Side-chain swaps in a minibinder against FtsE

The target was the cell division ATP-binding protein FtsE from Thermus.

Target sequence: MIAFHRVSLEYPRTGTKALYGVSLEVKKGEFVYVVGHSGAGKSTLLSLILRRLVPTQGAVYFAGQNLKALKGDGIAFHRRRIGMVFQDHRLLADMTVEENLRFVLQVQGVPPREWAERIAMALRRVGLFHKKRAFPEELSVGEAQRVALARALLLDPPVILADEPTGNLDPENALQVLDILKAAHQRGATVLVATHSRELLEAYPARVIALKAGQVVRDERPGEGGSIRVREGPDRGGKEEA

Starting binder sequence: MKNFDDFLYKAISYYFKAYKKVKDKEERERKLRKFARSEGGFHDEEDINRLVREVYKFFDDNGWLYFLR

A model of the two together, with the target as the first chain:
Amino acid sequence: MIAFHRVSLEYPRTGTKALYGVSLEVKKGEFVYVVGHSGAGKSTLLSLILRRLVPTQGAVYFAGQNLKALKGDGIAFHRRRIGMVFQDHRLLADMTVEENLRFVLQVQGVPPREWAERIAMALRRVGLFHKKRAFPEELSVGEAQRVALARALLLDPPVILADEPTGNLDPENALQVLDILKAAHQRGATVLVATHSRELLEAYPARVIALKAGQVVRDERPGEGGSIRVREGPDRGGKEEA
Amino acid sequence: MKNFDDFLYKAISYYFKAYKKVKDKEERERKLRKFARSEGGFHDEEDINRLVREVYKFFDDNGWLYFLR
Repeated sequence: MIAFHRVSLEYPRTGTKALYGVSLEVKKGEFVYVVGHSGAGKSTLLSLILRRLVPTQGAVYFAGQNLKALKGDGIAFHRRRIGMVFQDHRLLADMTVEENLRFVLQVQGVPPREWAERIAMALRRVGLFHKKRAFPEELSVGEAQRVALARALLLDPPVILADEPTGNLDPENALQVLDILKAAHQRGATVLVATHSRELLEAYPARVIALKAGQVVRDERPGEGGSIRVREGPDRGGKEEA
Repeated sequence: MKNFDDFLYKAISYYFKAYKKVKDKEERERKLRKFARSEGGFHDEEDINRLVREVYKFFDDNGWLYFLR
């Protein structure tokens, strides 16, 4: 589904190299955590998949297509196959919950007779149908994030990218967001979650790709191989005693 | 930047509402720029250009901008 072939990215303004020869593959239907500290290259990796960035060296493939070849309308069609979730919810403050979902259906050309039913299903999947007439300022941070998830998942995209989707949430709300992503994965979506949260990895074990200083330093699948090895946990910060 | 981010989401909503009423893309952008000056207190053309780009980026990140043309 997604492949990086020796991908490097240098930001032209600063000359900062965000990725250094990254190679990886994510198959259709995988759930993958992308882990690492702030500045490790997680958001750059997601932006490359979204085609917001073009690699300085190497290539990024999506469903076998080199993303560099996309132009104009092809980029928009590519992005429609991706549900994107950000750390901030990005809801439109002067629109209700229902209206925040409806505009997506409208701009995607979904027939109006289907709108009410699709919105209802999406809100039920995130447990917020009863809030459909609320404005974003009337929502908790966790509720707002779940509405943003409902919007991103509204058309059942085959790929979901989540950039620190729980970074502003307490543990209970973080697990609710994770459950929504897990359910989408169980329905067949390919899911990438960029996070530094150990709590998510413990709650839903899945493949882990670890980034450090723009390089892949680990790529581990749960239950792979059955070999016994010395456990190499995530990089331990100097702050914690556990 | 606090005022920019808060206003950005108002500007996004304004642009979508303008799309529903105004079919000409150049007129919609002109209305958005006027909205930035009058309601957002923006005076510098580079700041206004940045706001317009961020409004388009919001829709474009999800493939939505194409249908708003």

All structures and binding outcomes described here were computed, and none was measured.

1. The first design applied F58L/L68H to the starting binder, the initial baseline. Phe58, in binder helix 3, had packed against the target's Leu92 and Phe103, and Leu68, in the C-terminal loop, against its Val107. The result was a predicted loss, and the baseline stayed. No reliable pose emerged. Removing an aromatic ring or making a nonpolar contact more polar could each have weakened the packing.

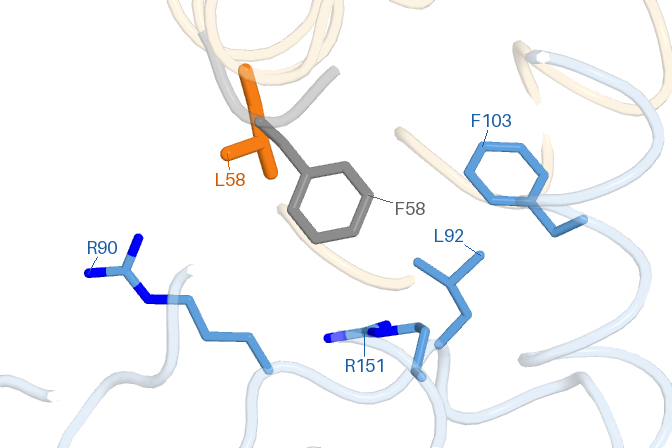
F58L near target Arg90, Leu92, Phe103 and Arg151, with the old side chain gray, the new one orange and target residues blue. These views use one predicted model apiece and draw its polar contacts as dashes; the text counts only contacts that most of the models share.

2. In D60S/Y66F, Asp60 of helix 3 had formed salt bridges with target Arg52 and Arg79 and a backbone hydrogen bond to Arg79. Loop residue Tyr66 had hydrogen-bonded to target Asp73 and packed against it and Ala76. The modelled interaction got weaker, with no dependable pose, and the pair was dropped. The missing charge, the missing hydroxyl or both may have been responsible.

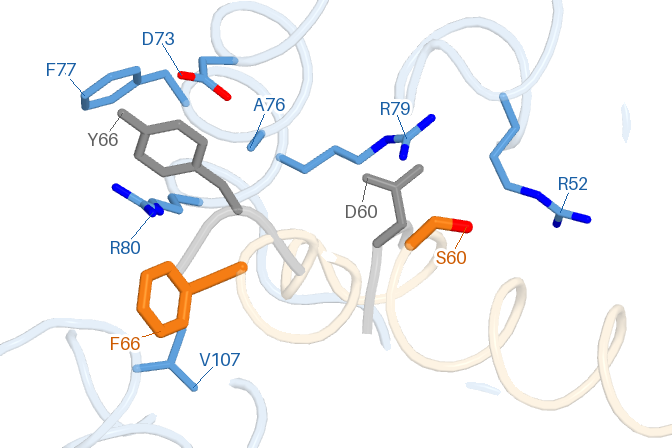
D60S/Y66F with target Arg52, Asp73, Ala76 and Arg79.

3. N62Y/W64A changed Asn62 of helix 3, which had only grazed target Arg79, Arg80, Met84 and Gln108, and loop residue Trp64, which had packed against target Phe103, Val104, Val107 and Arg151. This design scored above the baseline and replaced it. Tyr62 took over the packing on Phe103, Val104 and Arg151, hydrogen-bonded to Arg151 and made a backbone hydrogen bond with Gln108, while Ala64 kept only Val107. Elsewhere, binder Tyr9 reached target Leu92, Phe59 reached Phe103 and the Gly63 backbone bonded to Arg80, while binder Asp60 lost its bonds to Arg79 and Phe67 left Arg80. The swaps probably cooperated, alanine making room for a ring that could both pack and hydrogen-bond.

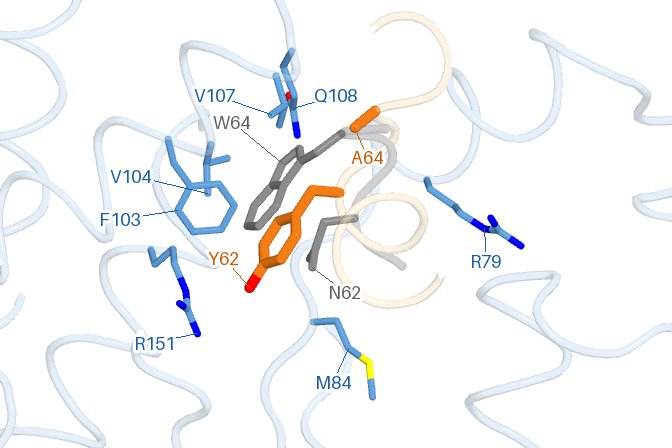
N62Y/W64A with target Phe103, Val104, Val107, Gln108 and Arg151.

4. Next came F58Y/L68K. In the new baseline, Phe58 of helix 3 had touched only target Phe103, and loop residue Leu68 had no lasting contact. A large predicted gain followed, and both swaps were carried forward. Tyr58 packed against target Arg90, Leu92 and Phe103 and hydrogen-bonded to Arg151 and the Arg90 backbone, whereas Lys68 found no steady partner. Binder Tyr19 and Phe59 also gained packing on target Val107, and Leu65 on Arg80. A hydroxyl anchoring the ring was the likelier explanation, although neither swap was tested alone.

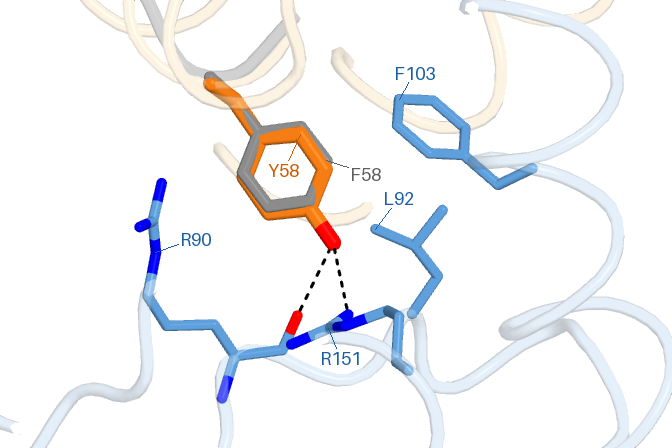
F58Y with target Arg90, Leu92, Phe103 and Arg151.

5. Y9F/D61N altered Tyr9 of helix 1, which had rested on target Arg90, and Asp61 of helix 3, which had formed salt bridges with Arg52 and Arg90. The pair was predicted to weaken binding greatly and was discarded. The binder could not be placed with confidence. Neutral asparagine cannot form salt bridges, a plausible cause, though the tyrosine hydroxyl may also have mattered.

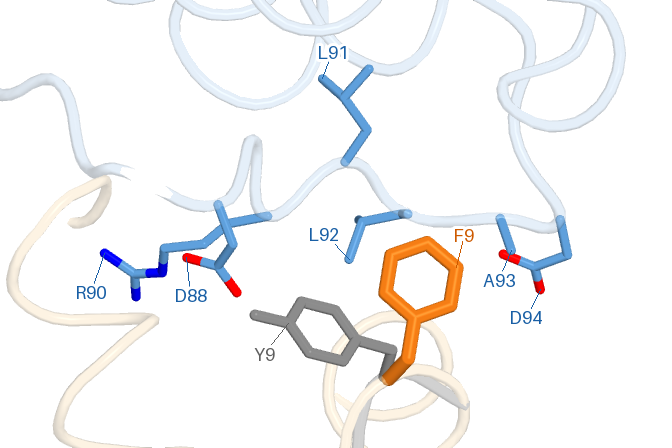
Y9F, laid onto the baseline pose, with target Asp88, Arg90 and Leu92.

6. Y58L/D60E changed two helix 3 residues: Tyr58, with its packing and hydrogen bonds among target Arg90, Leu92, Phe103 and Arg151, and Asp60, by then only brushing Arg79. The design scored far below the baseline and was set aside without a reliable pose. Glutamate preserved the charge at a marginal contact, so suspicion fell mainly on leucine, which has neither ring nor hydroxyl.

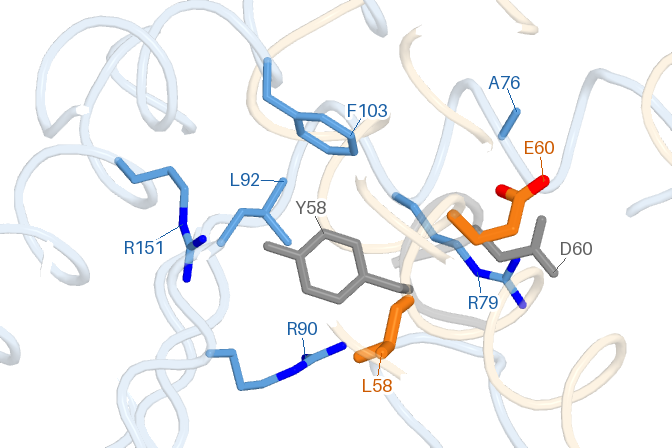
Y58L/D60E, laid onto the baseline pose, with target Arg79, Arg90, Leu92, Phe103 and Arg151.

7. In Y19F/A64V, Tyr19 of helix 1 had packed against target Val107, and loop residue Ala64 had lightly touched Ala76 and Val107. The modelled interaction became much weaker, so the baseline stood. Val64 packed on Val107, but Phe19 held no steady contact and binder Tyr58 lost its packing on target Arg90. The branched valine may have nudged the binder out of position, or the hydroxyl at 19 may have helped seat that ring.

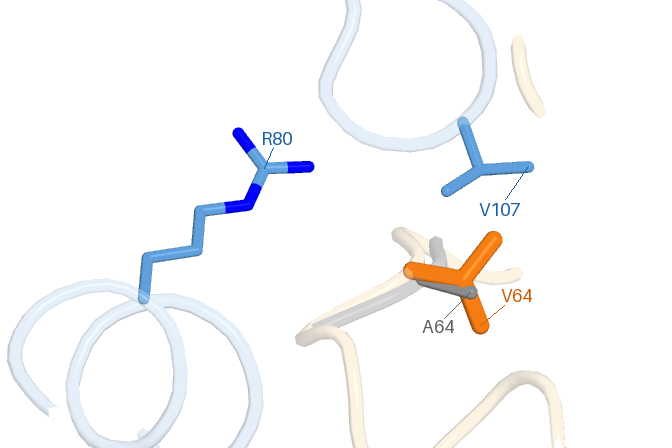
A64V with target Arg80 and Val107.

8. Y58M/A64I replaced Tyr58 of helix 3, hydrogen-bonded to target Arg90 and Arg151, and loop residue Ala64, at the fringe of Ala76 and Val107. It brought a large predicted loss and was not kept. No trustworthy pose was found. Flexible methionine could not reproduce tyrosine's flat surface or hydroxyl, and isoleucine may have crowded the space near binder Tyr62.

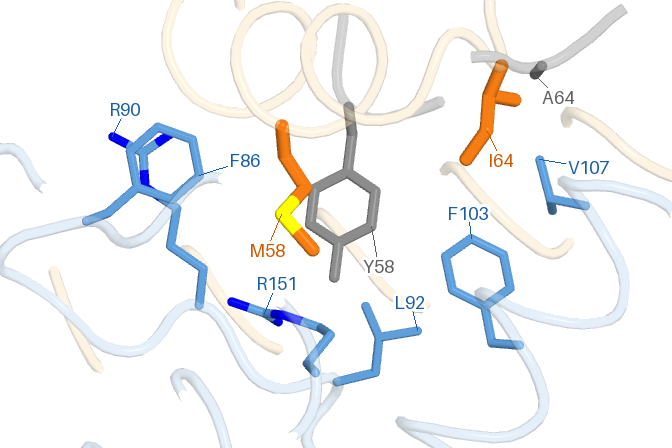
Y58M/A64I with target Arg90, Leu92, Phe103, Val107 and Arg151.

9. F16N/F59A involved two binder phenylalanines. Phe16, in helix 1, had packed against target Met95, Phe103 and Gln106, and Phe59, in helix 3, against Phe103 and Val107. The swaps were predicted to destabilize the complex severely and were dropped. The pose was uncertain, but the smaller side chains presumably left the nonpolar patch around Phe103 poorly covered.

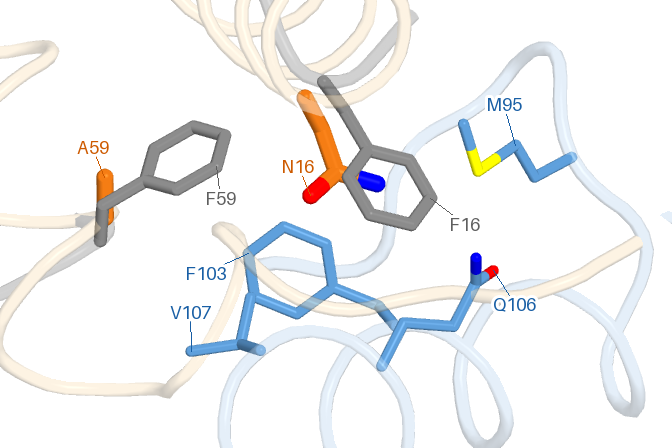
F16N/F59A, laid onto the baseline pose, with target Met95, Phe103, Gln106 and Val107.

10. The single swap K57Q changed Lys57 of helix 3, which had lain against target Arg52 despite their shared positive charge. Predicted binding was essentially unchanged, and the baseline remained. Gln57 still packed on Arg52. The repulsion had apparently cost little, perhaps because both long side chains could turn their charges toward water.

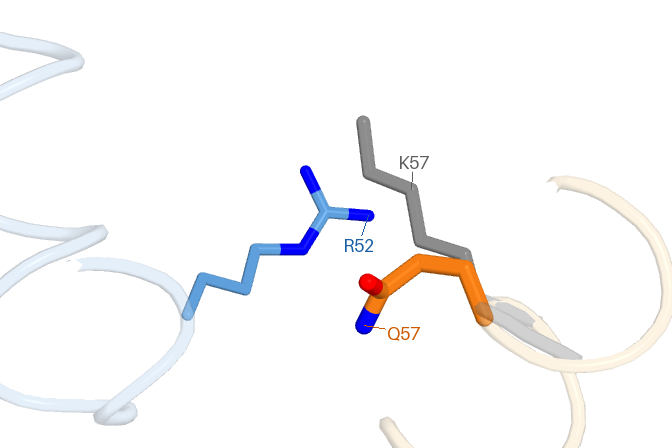
K57Q beside target Arg52.

11. Y58Q/L65K exchanged Tyr58 of helix 3, nestled among target Arg90, Leu92, Phe103 and Arg151, and loop residue Leu65, which had packed against Asp73, Ala76, Phe77 and Arg80. The design fell far below the baseline in the predictions and was abandoned, with no well-defined pose. Glutamine can hydrogen-bond but lacks an aromatic face, and lysine brought a charge to a largely nonpolar contact near Arg80. Either could have hurt.

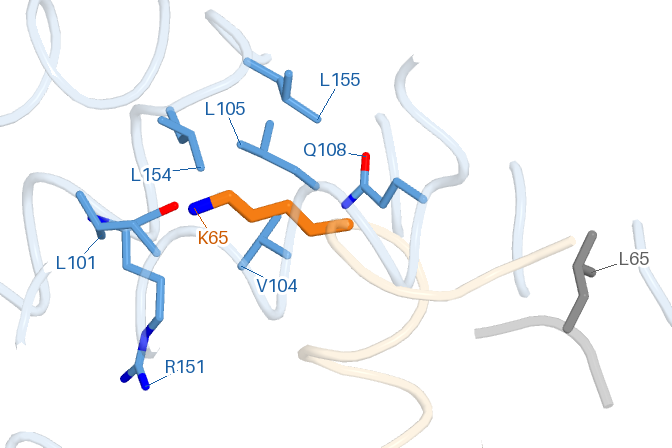
L65K, laid onto the baseline pose, with target Val104, Gln108, Arg151 and Leu154.

12. In K20E/G63A, Lys20 of helix 1 had packed against target Gln106, and loop residue Gly63 had made a backbone hydrogen bond to Arg80. The predicted loss was large, and neither swap was retained. The binder's placement was unreliable. Glycine permits backbone angles that alanine disfavors, so the turn after helix 3 may have been strained, but the charge reversal could also have contributed.

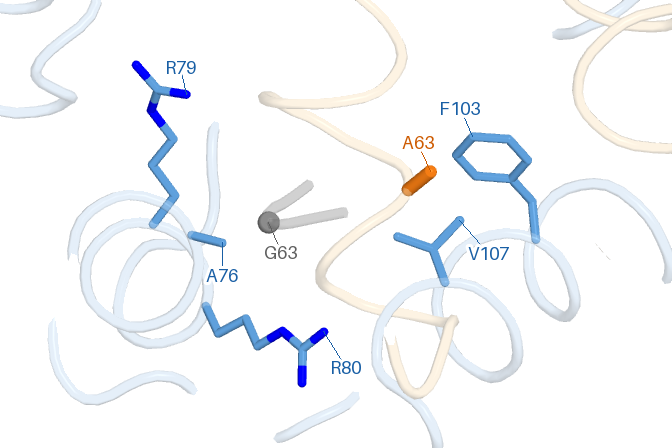
G63A, laid onto the baseline pose, with target Ala76, Arg79 and Arg80.

13. F16I/G63F changed Phe16 of helix 1, lying on target Met95, Phe103 and Gln106, and Gly63, whose loop backbone had bonded to Arg80. The modelled interaction weakened sharply, leaving the baseline in place. No convincing pose resulted. Isoleucine probably covered less than the ring had, and phenylalanine may not have fitted a turn suited to glycine.

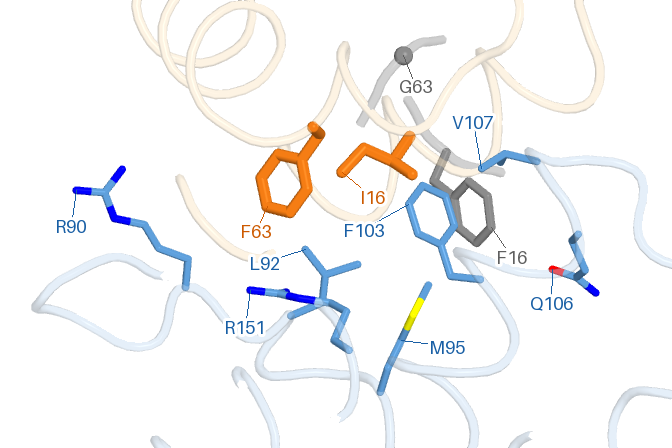
F16I/G63F with target Met95, Phe103, Gln106 and Val107.

14. K20L alone replaced Lys20 of helix 1, which had packed against target Gln106. The swap was predicted to strengthen binding, and this design became the baseline. Leu20 touched the same Gln106, so the contacts did not explain the gain. Leucine may have offered a firmer nonpolar surface with no charge to shield from water.

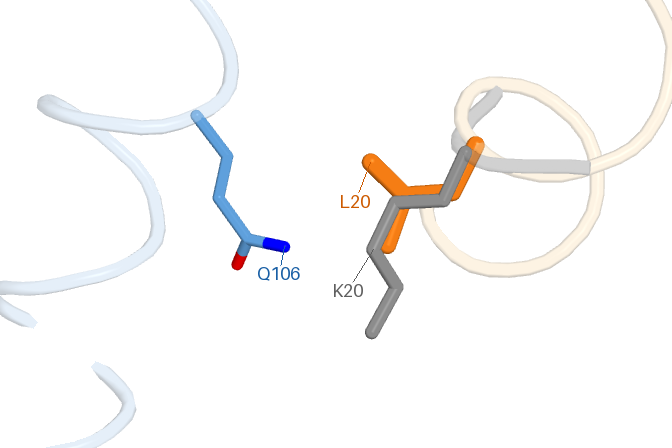
K20L beside target Gln106.

15. F16L/D60K paired swaps at Phe16 of helix 1, packed on target Met95, Phe103 and Gln106, and Asp60 of helix 3, barely within reach of Arg79. The design scored far below the baseline and was dropped, lacking a dependable pose. Lysine may have been repelled by the nearby arginines. Leucine, like asparagine and isoleucine earlier, also removed the ring at 16, although each had come with a second swap.

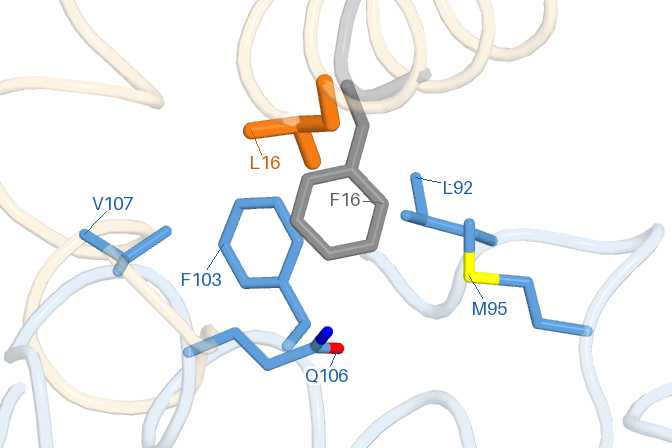
F16L, laid onto the baseline pose, with target Met95, Phe103, Gln106 and Val107.

16. N3K/K57Q combined a swap at Asn3 of helix 1, which had no steady target contact, with one at Lys57 of helix 3, near the like charge of target Arg52. The design scored about level with the baseline, which was retained. Lys3 made no lasting contact and Gln57 packed on Arg52, suggesting that neither position contributed much.

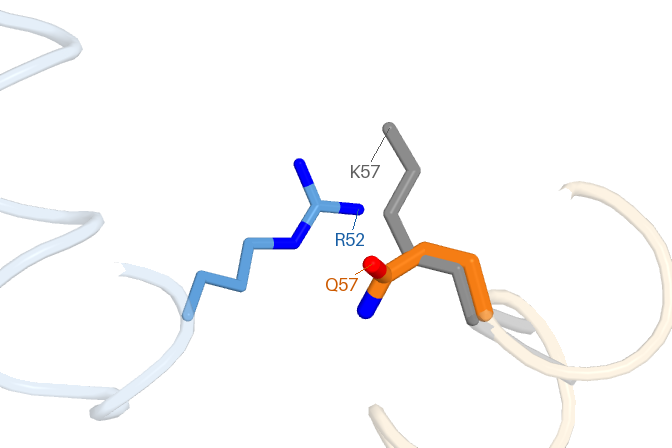
K57Q beside target Arg52.

17. In Y19F/L65N, Tyr19 of helix 1 had packed against target Val107, and loop residue Leu65 against Asp73, Ala76, Phe77 and Arg80. The pair was predicted to destabilize the complex greatly and was not adopted. Phe19 only grazed target Gln106. Asn65 hydrogen-bonded to Asp73 and kept Ala76 but lost Phe77 and Arg80. The new bond apparently could not offset the packing lost at the two positions.

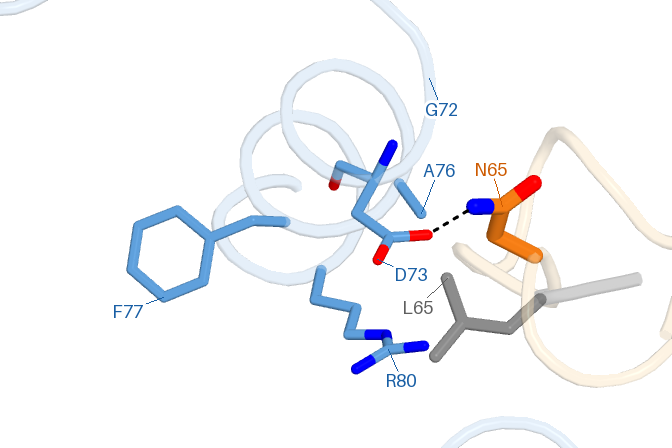
L65N with target Asp73, Ala76, Phe77 and Arg80.

18. K57E reversed the charge of Lys57 in helix 3, close to target Arg52. The modelled interaction stayed about the same, and so the baseline held. Glu57 formed no steady contact, let alone a salt bridge. As with glutamine, charge here seemed to matter little.

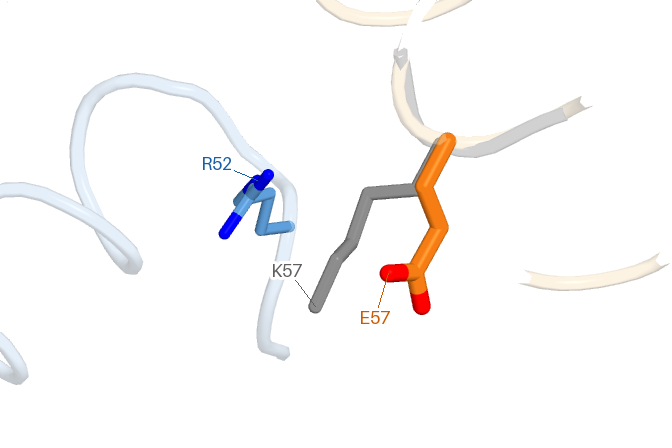
K57E beside target Arg52.

The best design overall was design 14, which carried K20L/F58Y/N62Y/W64A/L68K. It scored far above the starting binder, and its interface was predicted with confidence.

Final binder sequence: MKNFDDFLYKAISYYFKAYLKVKDKEERERKLRKFARSEGGFHDEEDINRLVREVYKYFDDYGALYFKR

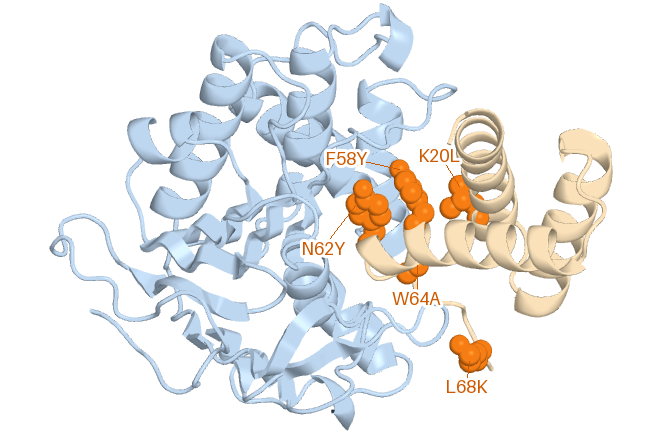
The whole final complex, with the target pale blue, the binder pale orange and side chains that differ from the start as orange spheres.

The predictions favored a binder that surrounded target Phe103 and its nonpolar neighbors with aromatic rings, at binder positions 16, 58, 59 and 62. Tyrosine suited 58 and 62, where it could pack and also hydrogen-bond to target Arg151. Around this core, the favored design had Tyr9 and Ile12 on target Leu92, Ser13 bonded to Asp94, Tyr19 on Val107, Leu20 on Gln106, and an acidic Asp61 between Arg52 and Arg90. Its loop combined glycine at 63, a small alanine at 64 and a nonpolar leucine at 65 against target Ala76 and Phe77.

The predictions disfavored designs with non-aromatic residues at binder positions 16, 58 or 59, phenylalanine at 19, a neutral amide at 61, any tested side chain at 63, branched residues at 64 or polar ones at 65. All these warnings came from paired swaps, so individual blame remained an inference. The swaps tried at 3 and 57 made little predicted difference, even one that removed an apparent charge clash.